Biochemist: A phenylalanine in a loop sits amid the site on our target, a MarR family DNA-binding transcriptional regulator from Actinomycetes. The binder is an 85-residue minibinder.

Target: MPWRASICAYNHRVSAATDSTSHAIARVARLHRAAAERLLRRAGLHAGQELLMMLLWERGALPQGELIEQLGLDASTVTRMVQRLEQAGFVRRSRSSADRRAVIVEPTAAARALREQVGELWQELERLTLAGLAPEECAELVRLLAAVERNLSGQA

Starting binder: HKTEAEKEWEKIIKVLLTINKIVVKIDFGELDEEELSEKKQEALNKYKQGLKLLEDFIKKNDVKNDPDVKDLYKLFKKKIKELEQ

This is the structural model for those sequences.
């Protein structure tokens, strides 16, 4: 009987450790992602398209296979993302002259205005995320998150 | 520092950005039948507005062979045709 009560209370406390650092990171990440997606939808973007566009803005024209590799998503998901961006006027697709089966994805001139809009949305997300924090608290948060990131990046 | 042509192009792109906000509402929105019809008509009107601006831009600046201009022209024509069906 005592072992059952202790086991139940112990399991409740472990489960109630939703205030633990690991659980807080998970909750914040989910909420932050959801807030980002809501802001992107207002800008006329589906989830994930901003990451694909950021890669193209950084690298220029890329083979679609490289986008698949760099994004770490399955090929059909990336293909649908590219198709939607093409339909929206933000990318163009062409065949490689060196390999006609390779699809090259290139950002259009219209994507420049999208880049500015995405930047404004990220600034709004930053403001929403850090609302109510003093400047020194924001700096400390960034420092602590960088430390956590370094710890996790060694997990090869 | 923007040229007159760059400002005109930017105006056309703002129309495109507005259209994409409407299209997202169509794609993800929980619109009833009347709201959906209204949003599709709104998008159609904006595509036509964008096409008119683009045609004037092409004529004024003699840029029909610019690949970005051609891509946008083809997109607007295609989308107008789709929405009128």

Structural biologist: That is the target's Phe90, and the binder meets the site with its first and third helices. All structures and binding effects here are computed, not measured.

Biochemist: For the first round, estimate whether L16Q, V24A and D27E improve, impair or maintain binding.

Structural biologist: They likely impair it. The variant has no reliable pose. Binder Val24 originally packs against target Arg41 and Gly44, which alanine may be too small to cover, while binder Asp27 hydrogen-bonds to target His46.

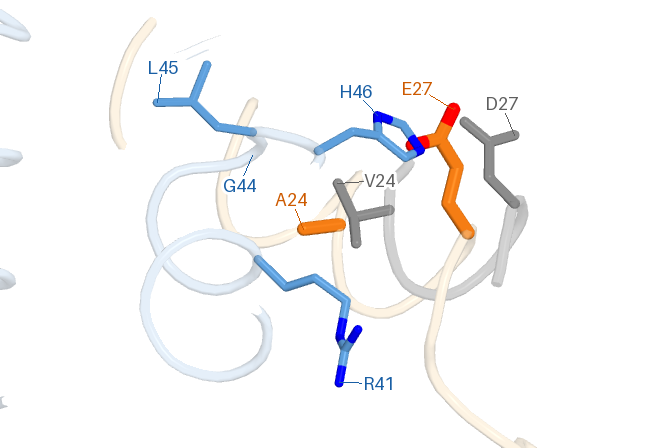
V24A and D27E near target Arg41, Gly44 and His46, with old side chains gray, new ones orange and target residues blue. Here and below, any dashes link polar atoms that lie close in one sampled model; the text counts only contacts that most of the models share.

Biochemist: Can you tell me whether N20R, V24I and F28E improve or worsen binding?

Structural biologist: They are predicted to worsen it, with placement again uncertain. Binder Asn20 normally hydrogen-bonds to the target's Ala88 backbone, and binder Phe28 rests on target Arg41 and His46. Charged replacements may suit neither spot.

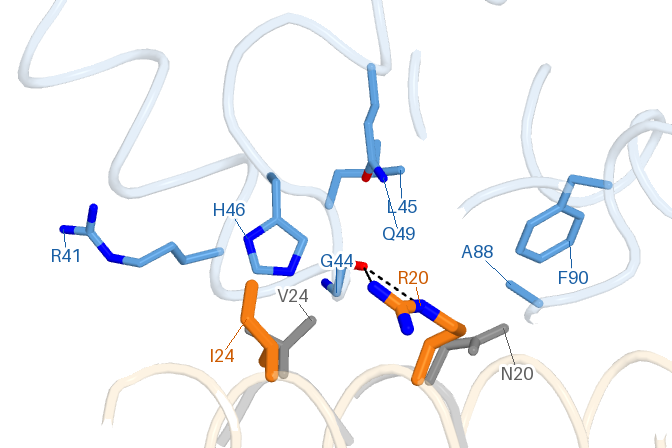
N20R and V24I beside target Gly44, Ala88 and Phe90.

Biochemist: How do I13H, D68W and K79T change affinity?

Structural biologist: They probably lower it, and no convincing complex emerges. Tryptophan cannot reproduce binder Asp68's salt bridge to target Arg92, though the other mutations may contribute.

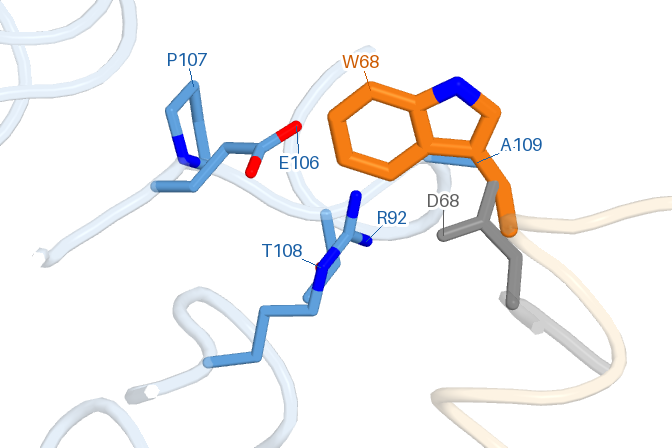
D68W near target Arg92 and Ala109.

Biochemist: Do D27N, F28Y and K79S improve binding?

Structural biologist: No, predicted binding is worse. The parent sequence uses Asp27 and Phe28 against target His46, and Lys79 against target Gln87. Without a trustworthy pose, I cannot say which matters.

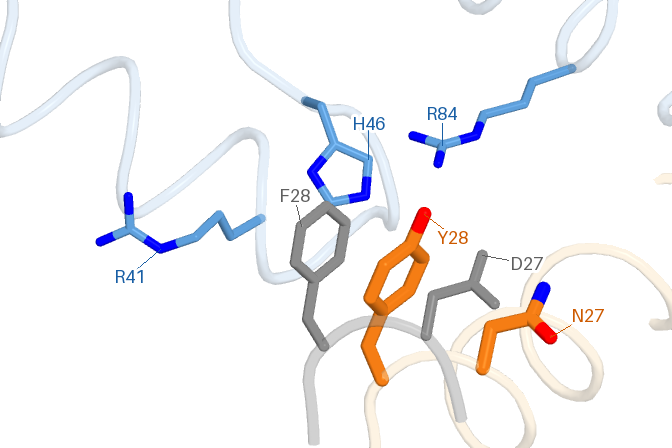
F28Y and D27N near target Arg41 and His46.

Biochemist: How do N20S, V24H and F28M alter recognition of the target?

Structural biologist: Modelled recognition worsens, and docking is unresolved. All three alter the first helix's contact face, where serine may fall short of binder Asn20's reach to target Ala88.

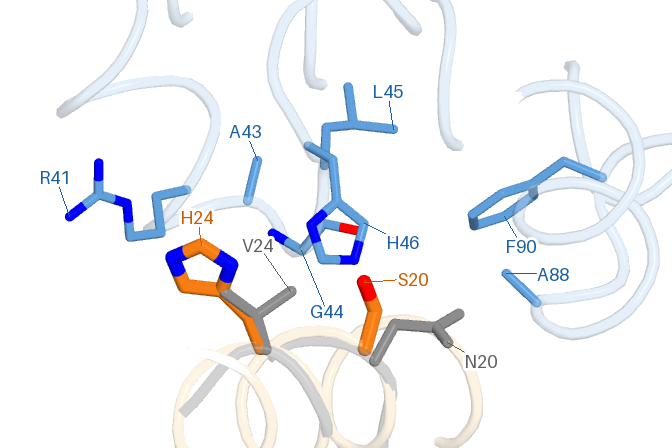
N20S and V24H overlaid on the parent pose, near target Gly44, Ala88 and Phe90.

Biochemist: What would you estimate for N20A, F28L and K79A?

Structural biologist: They likely impair binding. No dependable pose appears, perhaps because alanines cannot supply the parent's hydrogen bonds to target Ala88 and Gln87.

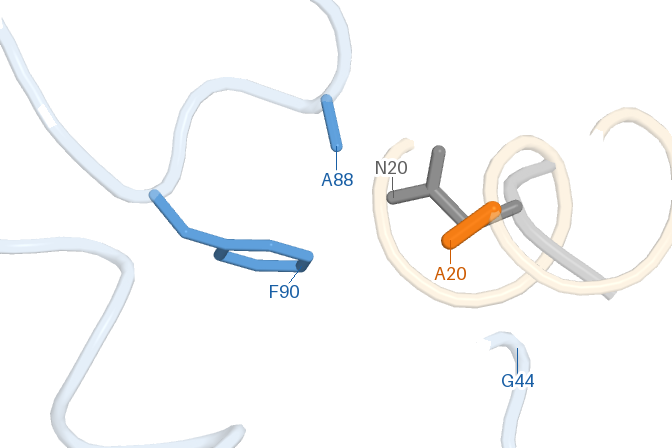
N20A beside target Gly44, Ala88 and Phe90.

Biochemist: Do I13G, K78T and K79T improve or worsen binding?

Structural biologist: Neither; the prediction looks neutral, so the starting design remains the parent. Glycine gives up binder Ile13's packing on target Ala110, and both threonines miss target Gln87. The binder shifts, bringing its Trp9 onto target Ala110 and its Leu16 onto target Phe90, which may compensate.

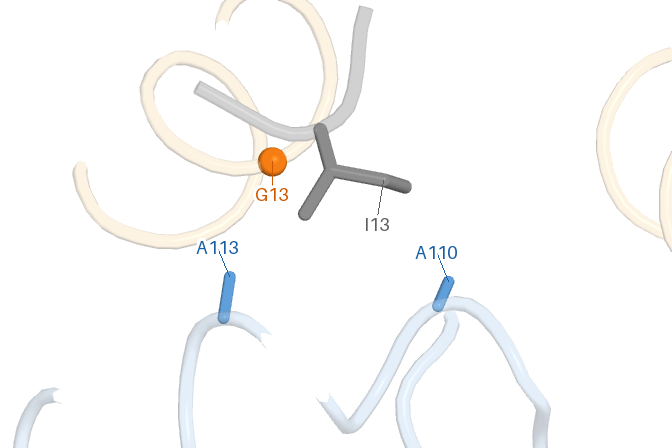
I13G near target Ala110 and Ala113.

Biochemist: How do K21P, V24F and D71Q change affinity?

Structural biologist: They probably raise it, and all carry forward. Binder Phe24 keeps valine's contacts and extends to target Leu45 and His46, plausibly because a broad ring covers this loop better. Binder Pro21 retains contact with target Ala43. Binder Gln71 trades a salt bridge for hydrogen bonds to target Arg92 and the Val91 backbone. The credit cannot be divided.

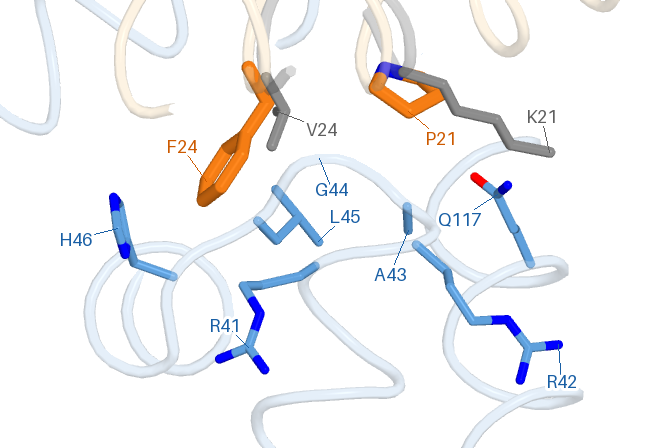
V24F and K21P against target Arg41, Ala43, Gly44, Leu45 and His46.

Biochemist: Do L16H, F28M and D32G improve binding?

Structural biologist: Yes, as modelled, giving a new parent sequence. Where leucine only grazed the target, binder His16 hydrogen-bonds to the Ala88 backbone and packs on Phe90. Binder Met28 keeps contact with target His46, and binder Gly32 has no steady partner. Elsewhere, binder Glu30 gains a salt bridge to target Arg41, although binder Gln71 loses its hydrogen bonds.

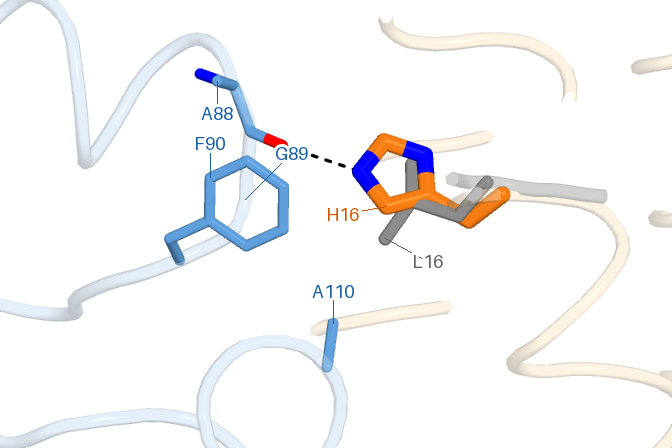
L16H beside target Ala88 and Phe90.

Biochemist: How do H16F, F24E and Q71D alter recognition?

Structural biologist: Predicted recognition worsens greatly, leaving no credible pose. Phenylalanine cannot make binder His16's hydrogen bond, and glutamate puts a charge where binder Phe24 covered the target's loop.

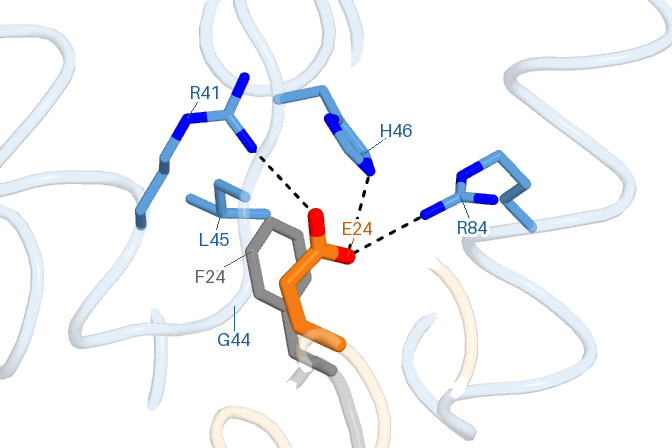
F24E near target Arg41, Gly44, Leu45 and His46.

Biochemist: What is your estimate for H16F, L17F and P67M?

Structural biologist: They likely impair binding severely, with no settled placement. The His16 hydrogen bond is again impossible, and a ring may crowd the spot where binder Leu17 meets target Phe90 and Ala113.

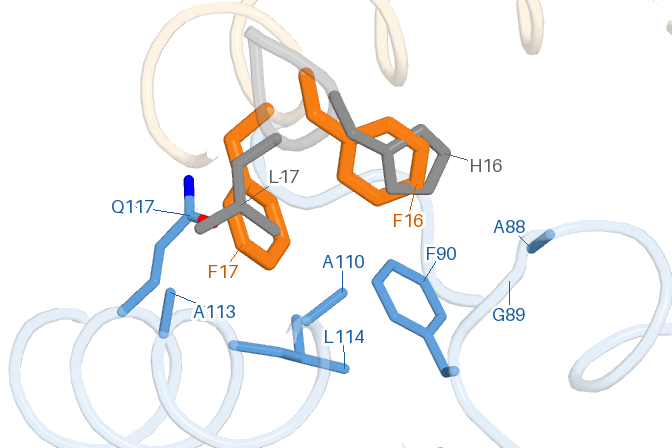
L17F and H16F near target Ala88, Phe90 and Ala113.

Biochemist: Are N20R, Q41K and Q71D better or worse for binding?

Structural biologist: Much worse, by prediction. Binder Asn20 now hydrogen-bonds to the backbones of target Ala43 and Gly44; arginine keeps only the latter. Binder Asp71 regains its salt bridge to target Arg92, and binder Lys41 makes no steady contact. These contacts hardly explain so large a drop.

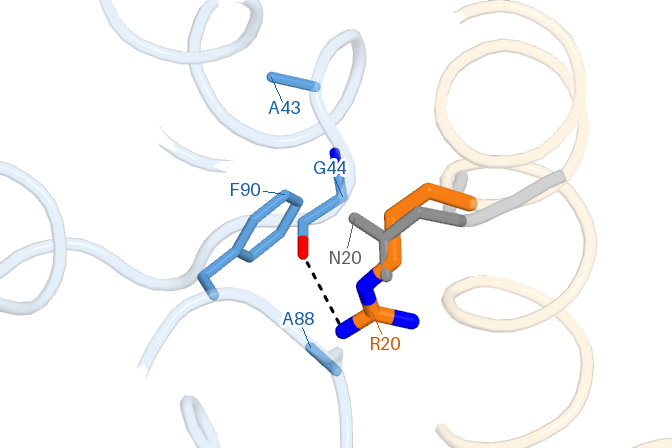
N20R among target Ala43, Gly44, Ala88 and Phe90.

Biochemist: How do N20V, N65E and F76Y change affinity?

Structural biologist: They probably raise it, and this becomes the parent. Binder Val20 replaces hydrogen bonding with packing on target Gly44 and Phe90, suggesting that a compact nonpolar group fits there. The other two lack steady target contacts but could act indirectly. Binder Gln71 recovers its hydrogen bonds, while binder Pro21 and Met28 lose packing.

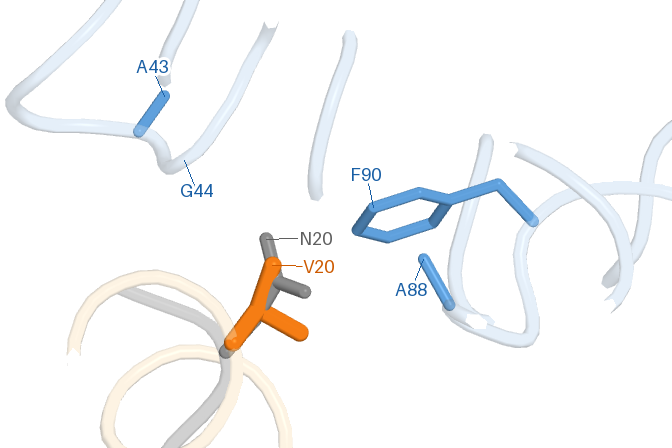
N20V beside target Gly44 and Phe90.

Biochemist: Do L17S, D68G and K79R improve binding?

Structural biologist: No, expected binding is far worse, and the pose is indeterminate. Serine removes nonpolar bulk from beside target Phe90. Glycine forfeits binder Asp68's salt bridge to target Arg92 and its hydrogen bond to the target's Ala109 backbone.

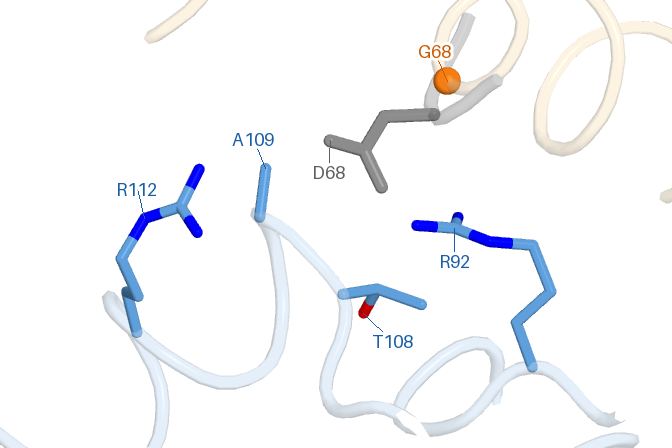
D68G overlaid on the parent pose, near target Arg92 and Ala109.

Biochemist: How do K46L, P67K and K79G alter recognition?

Structural biologist: Modelled recognition improves, and all are kept. Binder Lys67 packs along target Arg92, which proline only brushed, presumably using its hydrocarbon stem. Binder Leu46 and Gly79 make no steady contact, and binder Pro21 returns to target Ala43. No mutation is isolated here.

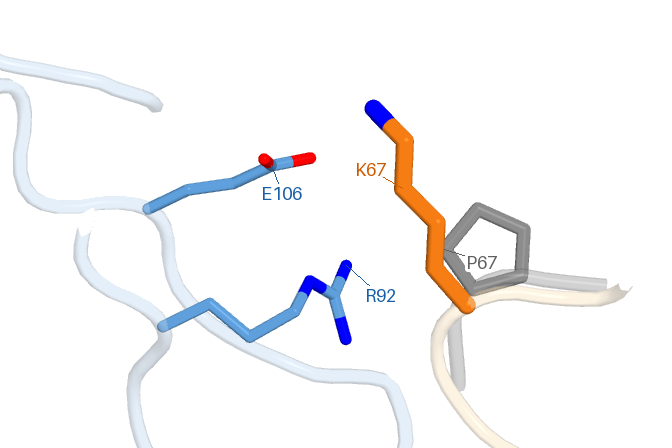
P67K near target Arg92 and Glu106.

Biochemist: Would you estimate that P21E, E30L and K67A help or hurt?

Structural biologist: They likely hurt binding badly. Binder Glu21 loses proline's packing on target Ala43, and binder Leu30 cannot form the salt bridge to target Arg41. Binder Ala67 still touches target Arg92, so I suspect the first two.

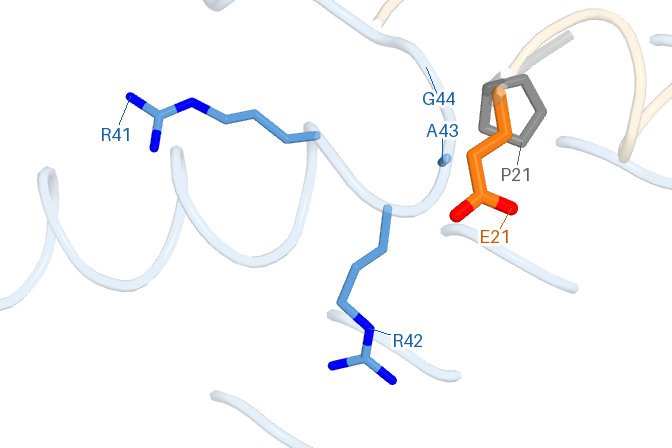
P21E near target Arg42, Ala43 and Gly44.

Biochemist: Do I13M, V20K and L75I improve or worsen binding?

Structural biologist: They are predicted to worsen it. Binder Met13 additionally reaches target Ala113, and binder Lys20 adds hydrogen bonds to target Gln117 and the Ala43 backbone. However, binder Ile75 loses leucine's packing on target Gln87, and binder Gln71 leaves target Arg92. Partly burying lysine's charge may also cost something.

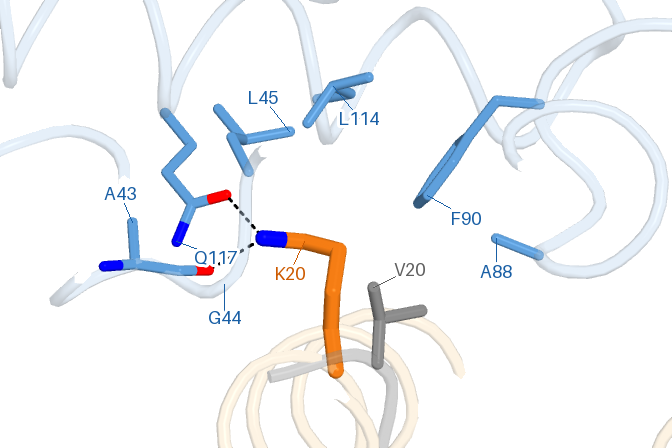
V20K among target Ala43, Gly44, Phe90 and Gln117.

Biochemist: How do K67R, D68A and L75I change affinity?

Structural biologist: They probably lower it sharply. Binder Arg67 forms a salt bridge with target Glu106 but brings positive charge close to target Arg92, just as D68A removes the counter-charge. Binder Ile75 again merely skims target Gln87.

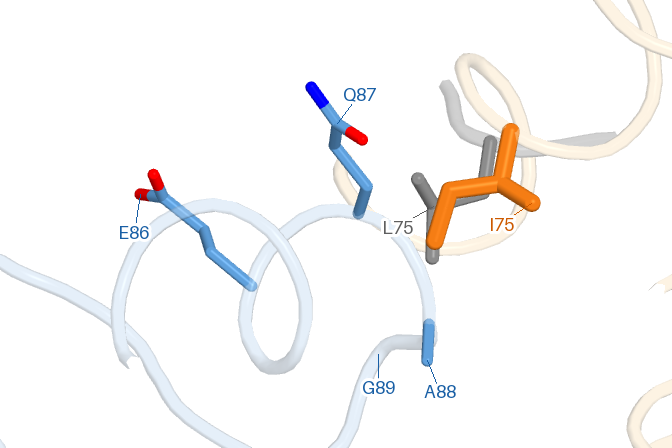
L75I near target Glu86, Gln87, Ala88 and Gly89.

Biochemist: Which design comes out best?

Structural biologist: The parent sequence established by K46L, P67K and K79G. It has a confidently modelled interface and is predicted to bind far better than the start.

Final binder: HKTEAEKEWEKIIKVHLTIVPIVFKIDMGELGEEELSEKKQEALNLYKQGLKLLEDFIKKNDVKEDKDVKQLYKLYKKGIKELEQ

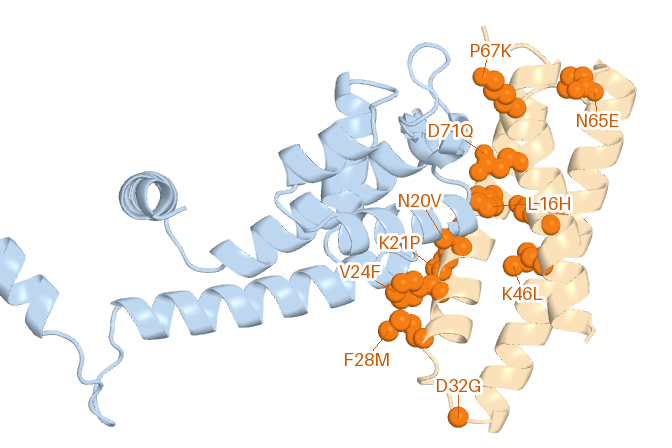
The final complex, with the target pale blue, the binder pale orange and side chains that differ from the start as orange spheres.

Biochemist: What does this target want from a binder?

Structural biologist: The predictions favor a largely nonpolar first helix: Trp9 and Ile13 on target Ala109 and Ala110, Leu17 and compact Val20 on target Phe90, Pro21 on target Ala43, and aromatic Phe24 across target Gly44 to His46. Polar contacts flank this patch, with binder His16 bonding to the target's Ala88 backbone and binder Glu30 pairing with target Arg41. On the third helix, they favor acidic Asp68, neutral Gln71 and Lys67 around target Arg92, with Leu75 on target Gln87.

They disfavor charges at binder positions 20 and 24, phenylalanine at 16, isoleucine at 75, and losing the acids at 30 and 68. Because the mutations always come in groups, each of these preferences is an inference.